Engineer: A phenylalanine follows two prolines in one loop of our target, a bacterial ChsH2 C-terminal OB-fold domain-containing protein. What makes a binder suit the site around it?

The target: MSAEFVSDLPSEVAPETSCPPIRSGIFTHSVSGENDEPSLLGGYCCACDSYHFPRSRYCRRCLGAVEEARIGGSGRIYSFTAVRTKPPFGLPQPYGVGFVDLTHSGLRVLGLIDPGSIDDCVIGDPVVLAVKPLGHDGTGQACLRPYFTLMKNDTKPAGSRA

The starting minibinder: MKKSKIENLRLVMKDGKPRLRFDLRDEDTDEIYTFEVDAEALFIFNAGEQPDRVFDDDVREVEQ

Computed backbone of the complex, before any changes:
């Protein structure tokens, strides 16, 4: 009945993050602006005590059920490369792609590296998942995308000195 | 193949959709295997697909 009710409640307005995720069910995202740590979503097989990404319905080892699980959003760069050719989907040029070893699950995932961090990336650097509007989907609609950003570490502070 | 690095990463077109093609070198055997992932899914961590090994060159690289 929101159409019949006119109110001076400005806090009822939905957040500016109205973009749909590029894919549902593979990463966490906040609708209301909650500060939950972003994570990839994959699978977990209790019988094998093992994580999987992407999630399958059945564990390839024991054929048991696989439940949805957070597989982590923090990890370290295993390998990466910068790509200077024109990207698809309105992504920045250049853009980074690499494998990241996730700390929580131990999985190695292929993913996008924040283009603003490419020149500062070193293999072994700690990274954390961010989920923000970035580029568009195959139909041209703006969408949320997960990507890894450099974390602060003891020898490499936040990149802002000015 | 736990001991591998991404080599020769490039964007190609297959069936009208962009895909990311790359090589992994098995550091134990020094063999090179070529894989592809959906470029849209890659940019979201390949939601639901394992990399497919590729044996031929029936795709075109994406123009810059």
């Amino acid at each position: 009945m929101s159409a019949e009710f006119v109110s001076d409640l400005p806090s009822e307005v939905a957040p500016e993050t109205s973009c749909p995720p590029i894919r549902s069910g593979i990463f966490t995202h906040s609708v209301s602006g909650e500060n939950d740590e972003p994570s990839l979503l994959g699978g977990y097989c209790c019988a094998c005590d093992s994580y999987h990404f992407p999630r399958s319905r059945y564990c390839r080892r024991c054929l048991g059920a696989v439940e949805e699980a957070r597989i982590g959003g923090s990890g370290r760069i295993y390998s990466f490369t910068a790509v200077r050719t024109k990207p698809p989907f309105g992504l920045p040029q250049p853009y980074g792609v690499g494998f990241v070893d996730l700390t929580h699950s131990g999985l190695r995932v292929l993913g996008l590296i924040d283009p603003g961090s490419i020149d500062d990336c070193v293999i072994g650097d700690p990274v954390v998942l961010a989920v923000k509007p970035l580029g568009h989907d195959g139909t041209g609609q703006a969408c949320l995308r997960p990507y890894f950003t450099l974390m602060k570490n003891d020898t490499k502070p936040a990149g802002s000195r000015a | 193949m736990k001991k591998s690095k991404i080599e020769n990463l490039r964007l190609v077109m297959k069936d009208g959709k962009p895909r990311l093609r790359f090589d992994l070198r098995d550091e134990d055997t020094d063999e090179i295997y070529t894989f592809e992932v959906d470029a849209e899914a890659l940019f979201i961590f390949n939601a639901g697909e394992q990399p497919d090994r590729v044996f031929d060159d029936d795709v075109r690289e994406v123009e810059q």

Analyst: All structures and binding effects here are computed, with no experimental measurements. The start has no reliable docked position. Each round makes swaps in the baseline, the best binder so far. Swapped residues are the binder's, and those they touch are the target's.

Engineer: Does I6->V/P18->L/E40->M, with no known contacts to disturb, bind less well than the baseline?

Analyst: No, about as well by prediction. It also fails to settle on the target, so the baseline stays.

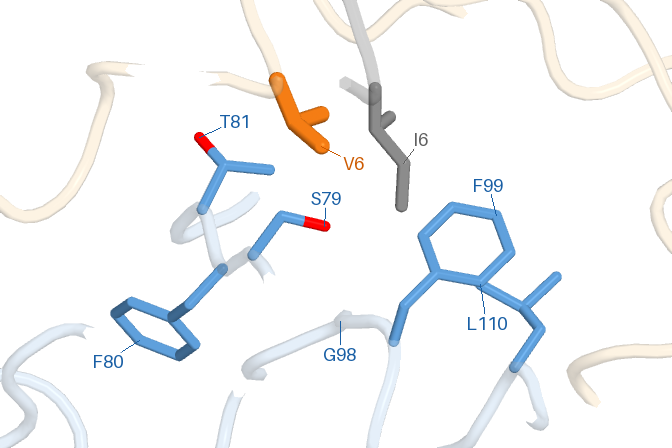
I6->V near target F80 and F99, with the old side chain gray, the new orange and target residues blue. In every panel, a dashed line is a polar contact in that particular model; only those that persist from model to model count as bonds in the text.

Engineer: A basic question: what does S4->R/A41->V, in the first strand and the helix, do to affinity?

Analyst: It leaves predicted affinity alone. There is still no defined interface, and neither swap is kept.

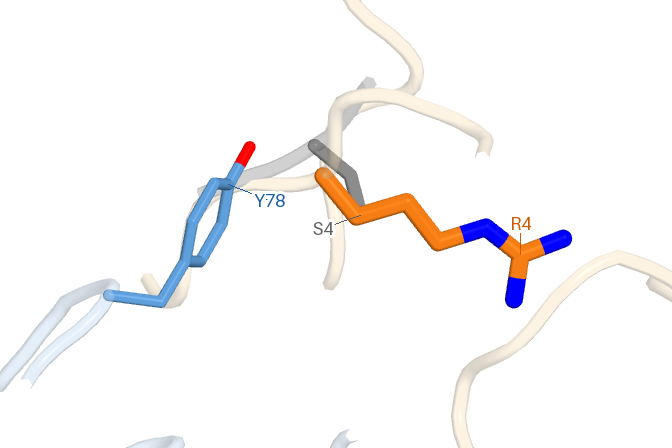
S4->R with target Y78.

Engineer: What does I44->S/F45->M do, at the helix's end?

Analyst: Nothing meaningful; modelled affinity holds steady. Docking stays uncertain, and the start remains the baseline.

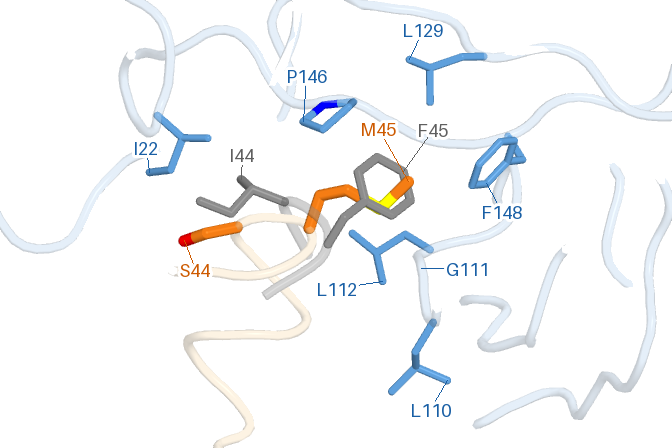
I44->S/F45->M with target I22, L110 and F148.

Engineer: Does L20->S/V37->P/I44->Y bind less well?

Analyst: Yes, by prediction. No dependable contacts explain it, though serine removes hydrophobic bulk from one strand and proline may disrupt another.

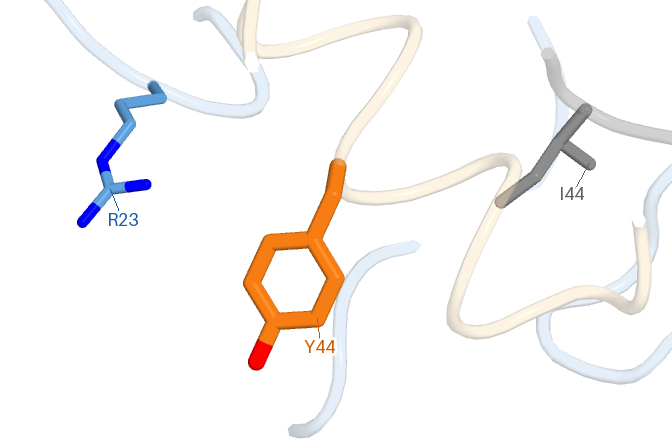
I44->Y with target R23, the old binder laid onto the new pose.

Engineer: And S4->D/L11->I/F45->R, again on the undocked start?

Analyst: Predicted affinity is about level, so it is not kept. Contacts do appear: D4 grazes Y78 and S79, I11 rests on P88, and R45 makes a backbone hydrogen bond with L110.

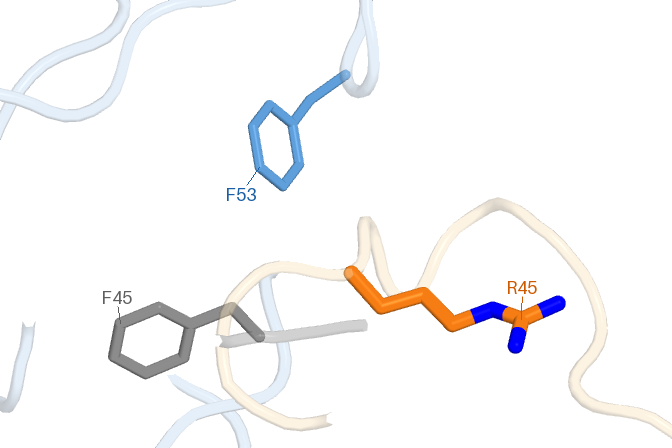
F45->R with target F53, the old binder laid onto the new pose.

Engineer: Neither I6 nor A47 has an established partner. What does I6->L/A47->L do?

Analyst: It raises predicted affinity and becomes the baseline. L6 packs against F99, while L47 lies on R108 and hydrogen-bonds to it, backbone to backbone. The leucines may anchor two separate spots, but their contributions cannot be separated.

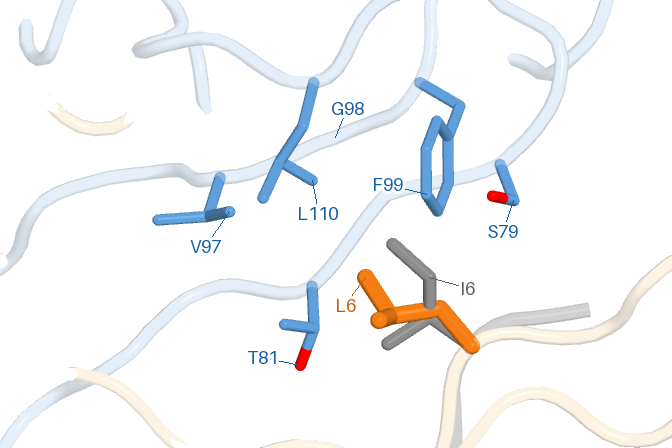
I6->L with target V97 and F99.

Engineer: Next is K3->I/E40->D/G48->W. K3 brushes Y78 and G48 brushes R108. E40 packs on I22 and F89 and hydrogen-bonds with G138 and R145, near the like charge of D137. Is binding weaker?

Analyst: Yes, predicted binding weakens and docking becomes unreliable. Aspartate may be too short to replace glutamate, or tryptophan too bulky for a glycine's place.

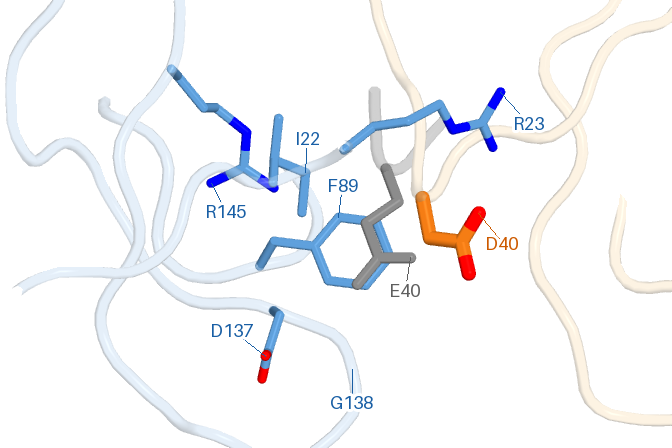
E40->D with target F89, G138 and R145.

Engineer: L6 lies on F99, A39 grazes P88 and F89, and L42 lies on L112. What does L6->I/A39->S/L42->H do to affinity?

Analyst: It reduces it in the prediction, and the defined pose disappears. Undoing the leucine at 6 could matter, as could bringing polar groups to hydrophobic partners.

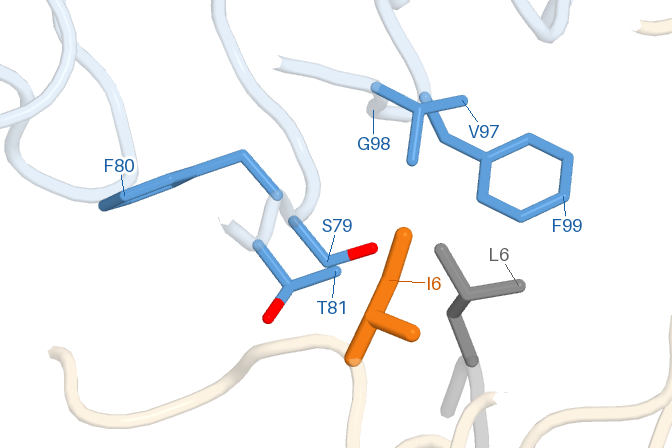
L6->I with target V97 and F99.

Engineer: S4 has a backbone hydrogen bond to Y78, and F45 skims F53, P54 and R108. What does S4->I/F45->V do?

Analyst: Computed affinity holds steady, so the baseline stays. I4 keeps that bond, V45 packs and bonds with L110, and backbone bonds form to target S79 and G111. Extra contacts need not bring a gain.

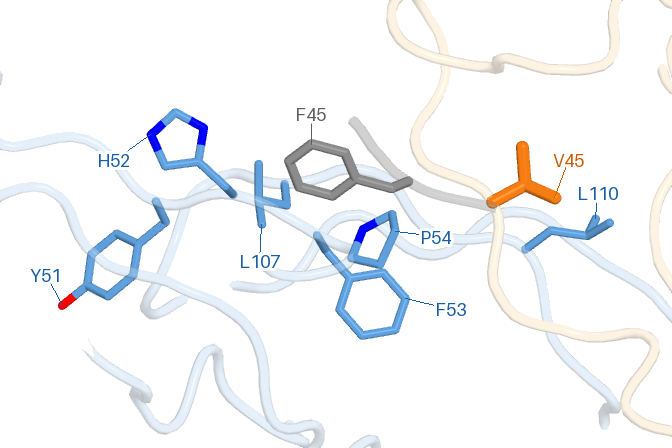
F45->V with target F53 and L110.

Engineer: K2 has a backbone bond to R108, and I44 lightly touches F53, V109 and L110. Does K2->P/I44->A bind less well?

Analyst: No, it is predicted to bind better, and both swaps carry forward. The binder shifts: P2 bonds to Y78 through the backbone, A44 meets I22, and binder L42 packs on L110 and G111. Binder D38 loses a salt bridge to R23. A smaller residue at 44 may let the helix reseat, though the proline could contribute too.

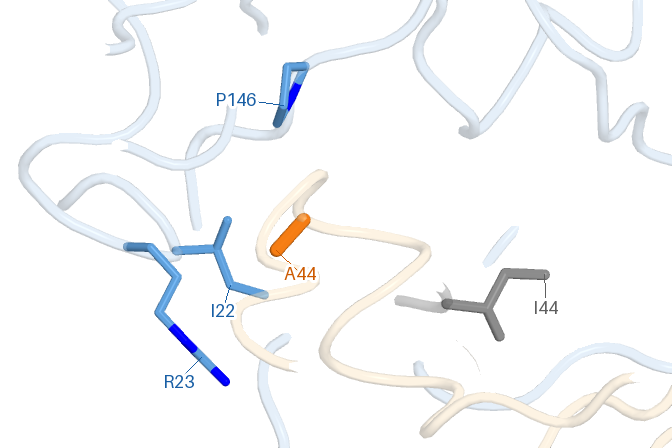
I44->A with target I22 and R23, the old binder laid onto the new pose.

Engineer: S4 now bonds to S79, L11 rests on P88, and N46 on R23 and I26. What does S4->I/L11->T/N46->T do to affinity?

Analyst: It raises modelled affinity, giving a new baseline. I4 packs on Y78 and makes backbone bonds to Y78 and S79, while binder P2 gains packing on Y78 and I123. T11 only grazes K86, P88 and Y95, and T46 keeps its partners. A closer fit along the target's strand may explain it, although I4 brought no gain in its earlier pairing.

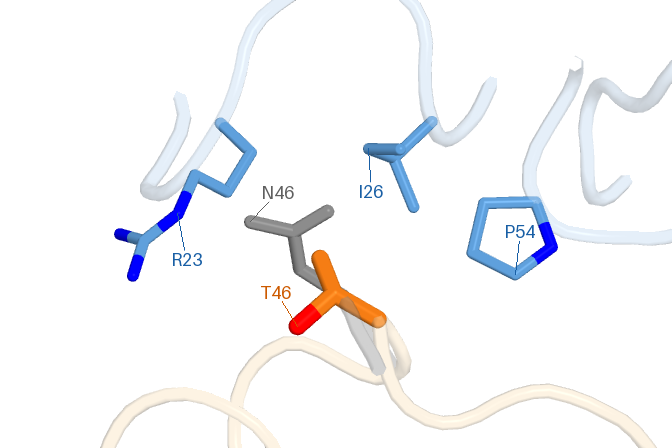
N46->T with target R23 and I26.

Engineer: Neither A41 nor D56 holds a steady contact. What does A41->N/D56->G do?

Analyst: It lowers predicted affinity. N41 reaches R23 and G56 stays clear, but the binder moves, losing the packing of A44 on I22 and L42 on G111. The new contact may displace the helix.

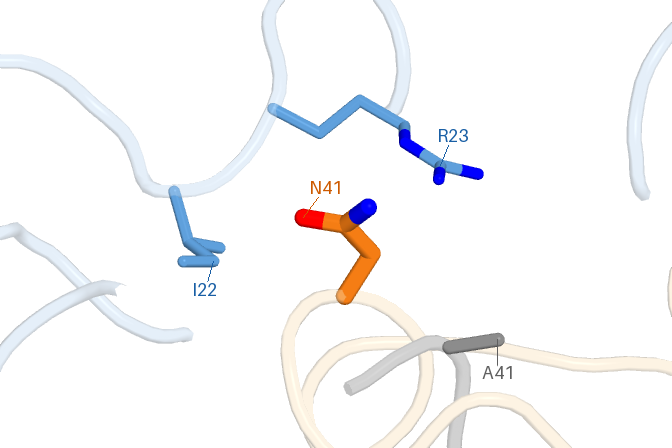
A41->N with target I22 and R23.

Engineer: L42 packs on V97, L110 and G111, and A41 is still free. Does A41->N/L42->I bind less well?

Analyst: Yes, by prediction. N41 meets R23 again and I42 adds L112, but the pose shifts and binder F43 leaves P88 and F89. The shared asparagine is a suspect, though never tried alone.

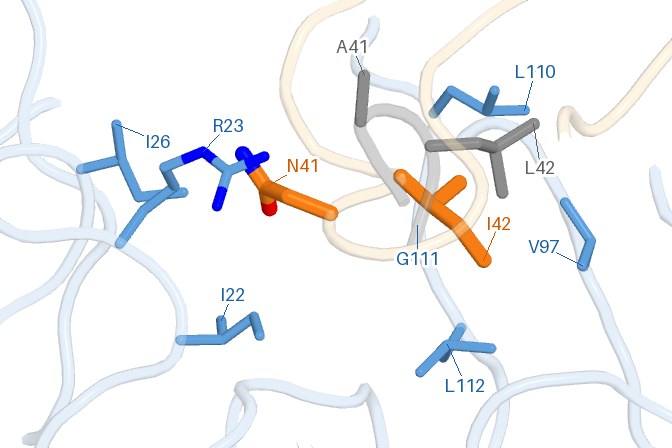
A41->N/L42->I with target R23, L110 and L112.

Engineer: Consider E40->Y/L42->W/A44->E/D52->V. E40 has a salt bridge with R23 and contacts F89 and G138, L42 sits as before, A44 touches I22 and R23, and D52 is free. What happens to affinity?

Analyst: Predicted affinity falls sharply, and no reliable pose survives. Enlarging three contacting helix residues probably crowds the interface, and the salt bridge's glutamate is gone.

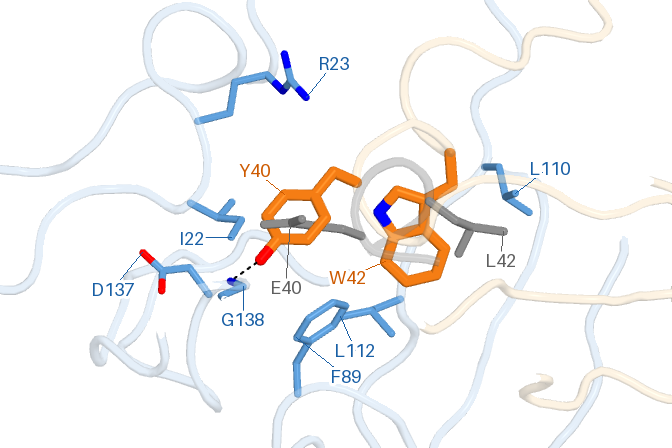
E40->Y/L42->W with target R23, F89 and L110.

Engineer: A39 only brushes P88 and F89, and D52 has no lasting partner. What does A39->S/D52->Q do?

Analyst: It greatly lowers predicted affinity. Neither new residue holds a contact, and the binder shifts, pulling its P2 and K3 off Y78. Serine may weaken the helix, but the local contacts do not explain so large a loss.

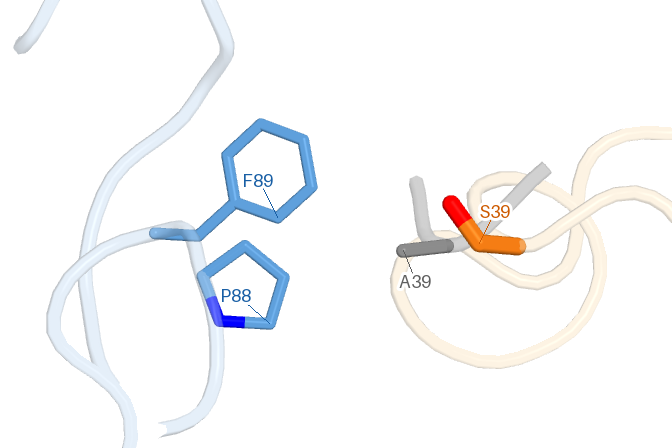
A39->S with target P88 and F89.

Engineer: Take L42->P/F43->N/F45->V/E49->D. L42 lies on V97, L110 and G111, and F43 on P88, F89, L91, Y95 and L112. F45 touches L40, F53, G111 and P146 through F148, while E49 skims F53 and L107. Is binding weaker?

Analyst: Yes, modelled binding is weaker. In a shifted pose, P42 touches only L112, N43 only P146, V45 only L110, and D49 nothing steadily. Losing two aromatic rings likely costs hydrophobic packing, and proline may distort the helix.

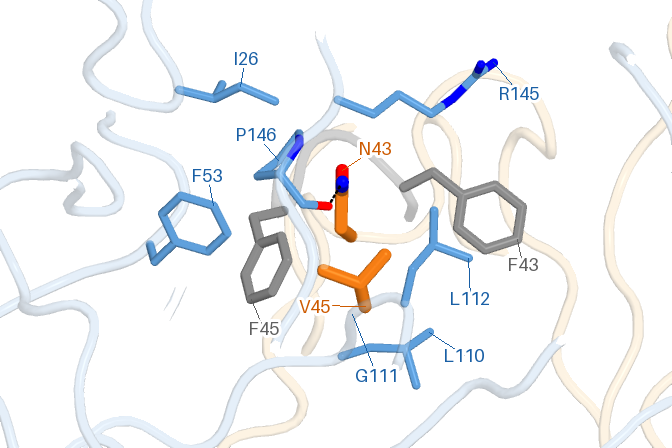
F43->N/F45->V with target L110 and P146, the old binder laid onto the new pose.

Engineer: L9 packs on V83 and V97, F43 has those same partners plus a backbone bond to R145, and R10 and F55 are free. What does L9->A/R10->E/F43->L/F55->Y do to affinity?

Analyst: It raises predicted affinity, and all four are kept. L43 retains the phenylalanine's contacts, so a ring seems unnecessary there. A9 touches lightly and Y55 stays clear, but E10 packs on T85, binder T11 bonds to T85, and binder L20 gains V83. Shrinking residue 9 may let the strands approach, though no swap is isolated.

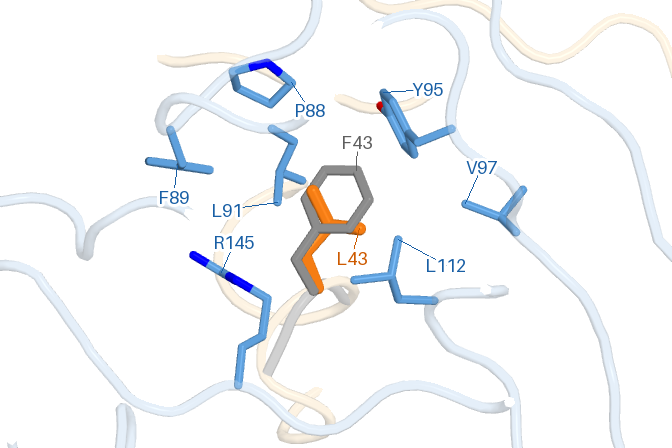
F43->L with target P88, F89 and Y95.

Engineer: Which design comes out best?

Analyst: That last one, predicted to bind far better than the start, with a confidently modelled interface: MPKIKLENAETVMKDGKPRLRFDLRDEDTDEIYTFEVDAEALLAFTLGEQPDRVYDDDVREVEQ

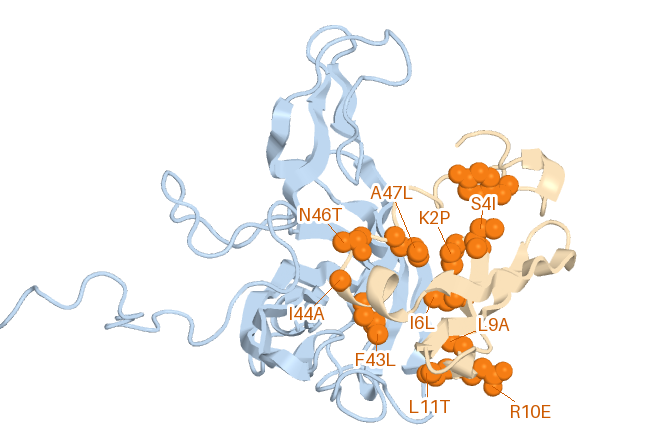
The final complex, target pale blue and binder pale orange, with side chains that differ from the start as orange spheres.

Engineer: So what does this target want?

Analyst: The predictions favor backbone hydrogen bonds to target Y78 and S79, backed by nonpolar binder residues P2, I4 and L6, with binder T11 bonding to T85. Binder P18, L20, F22 and L24 supply hydrophobic cover for target P88, F89, V83, V97, L110 and F99.

Around the binder's helix, they favor glutamate at 40 reaching G138, leucine at 42 against L110, and a sizeable hydrophobe at 43 against F89 and its neighbors. Alanine suits 44 beside I22, phenylalanine at 45 spans target L40 to F148, and threonine at 46 meets R23 and I26.

They disfavor combinations that crowd this helix, put proline in it, or make binder positions 39, 41, 42 or 43 polar. Every swap came with others, so these preferences remain inferences.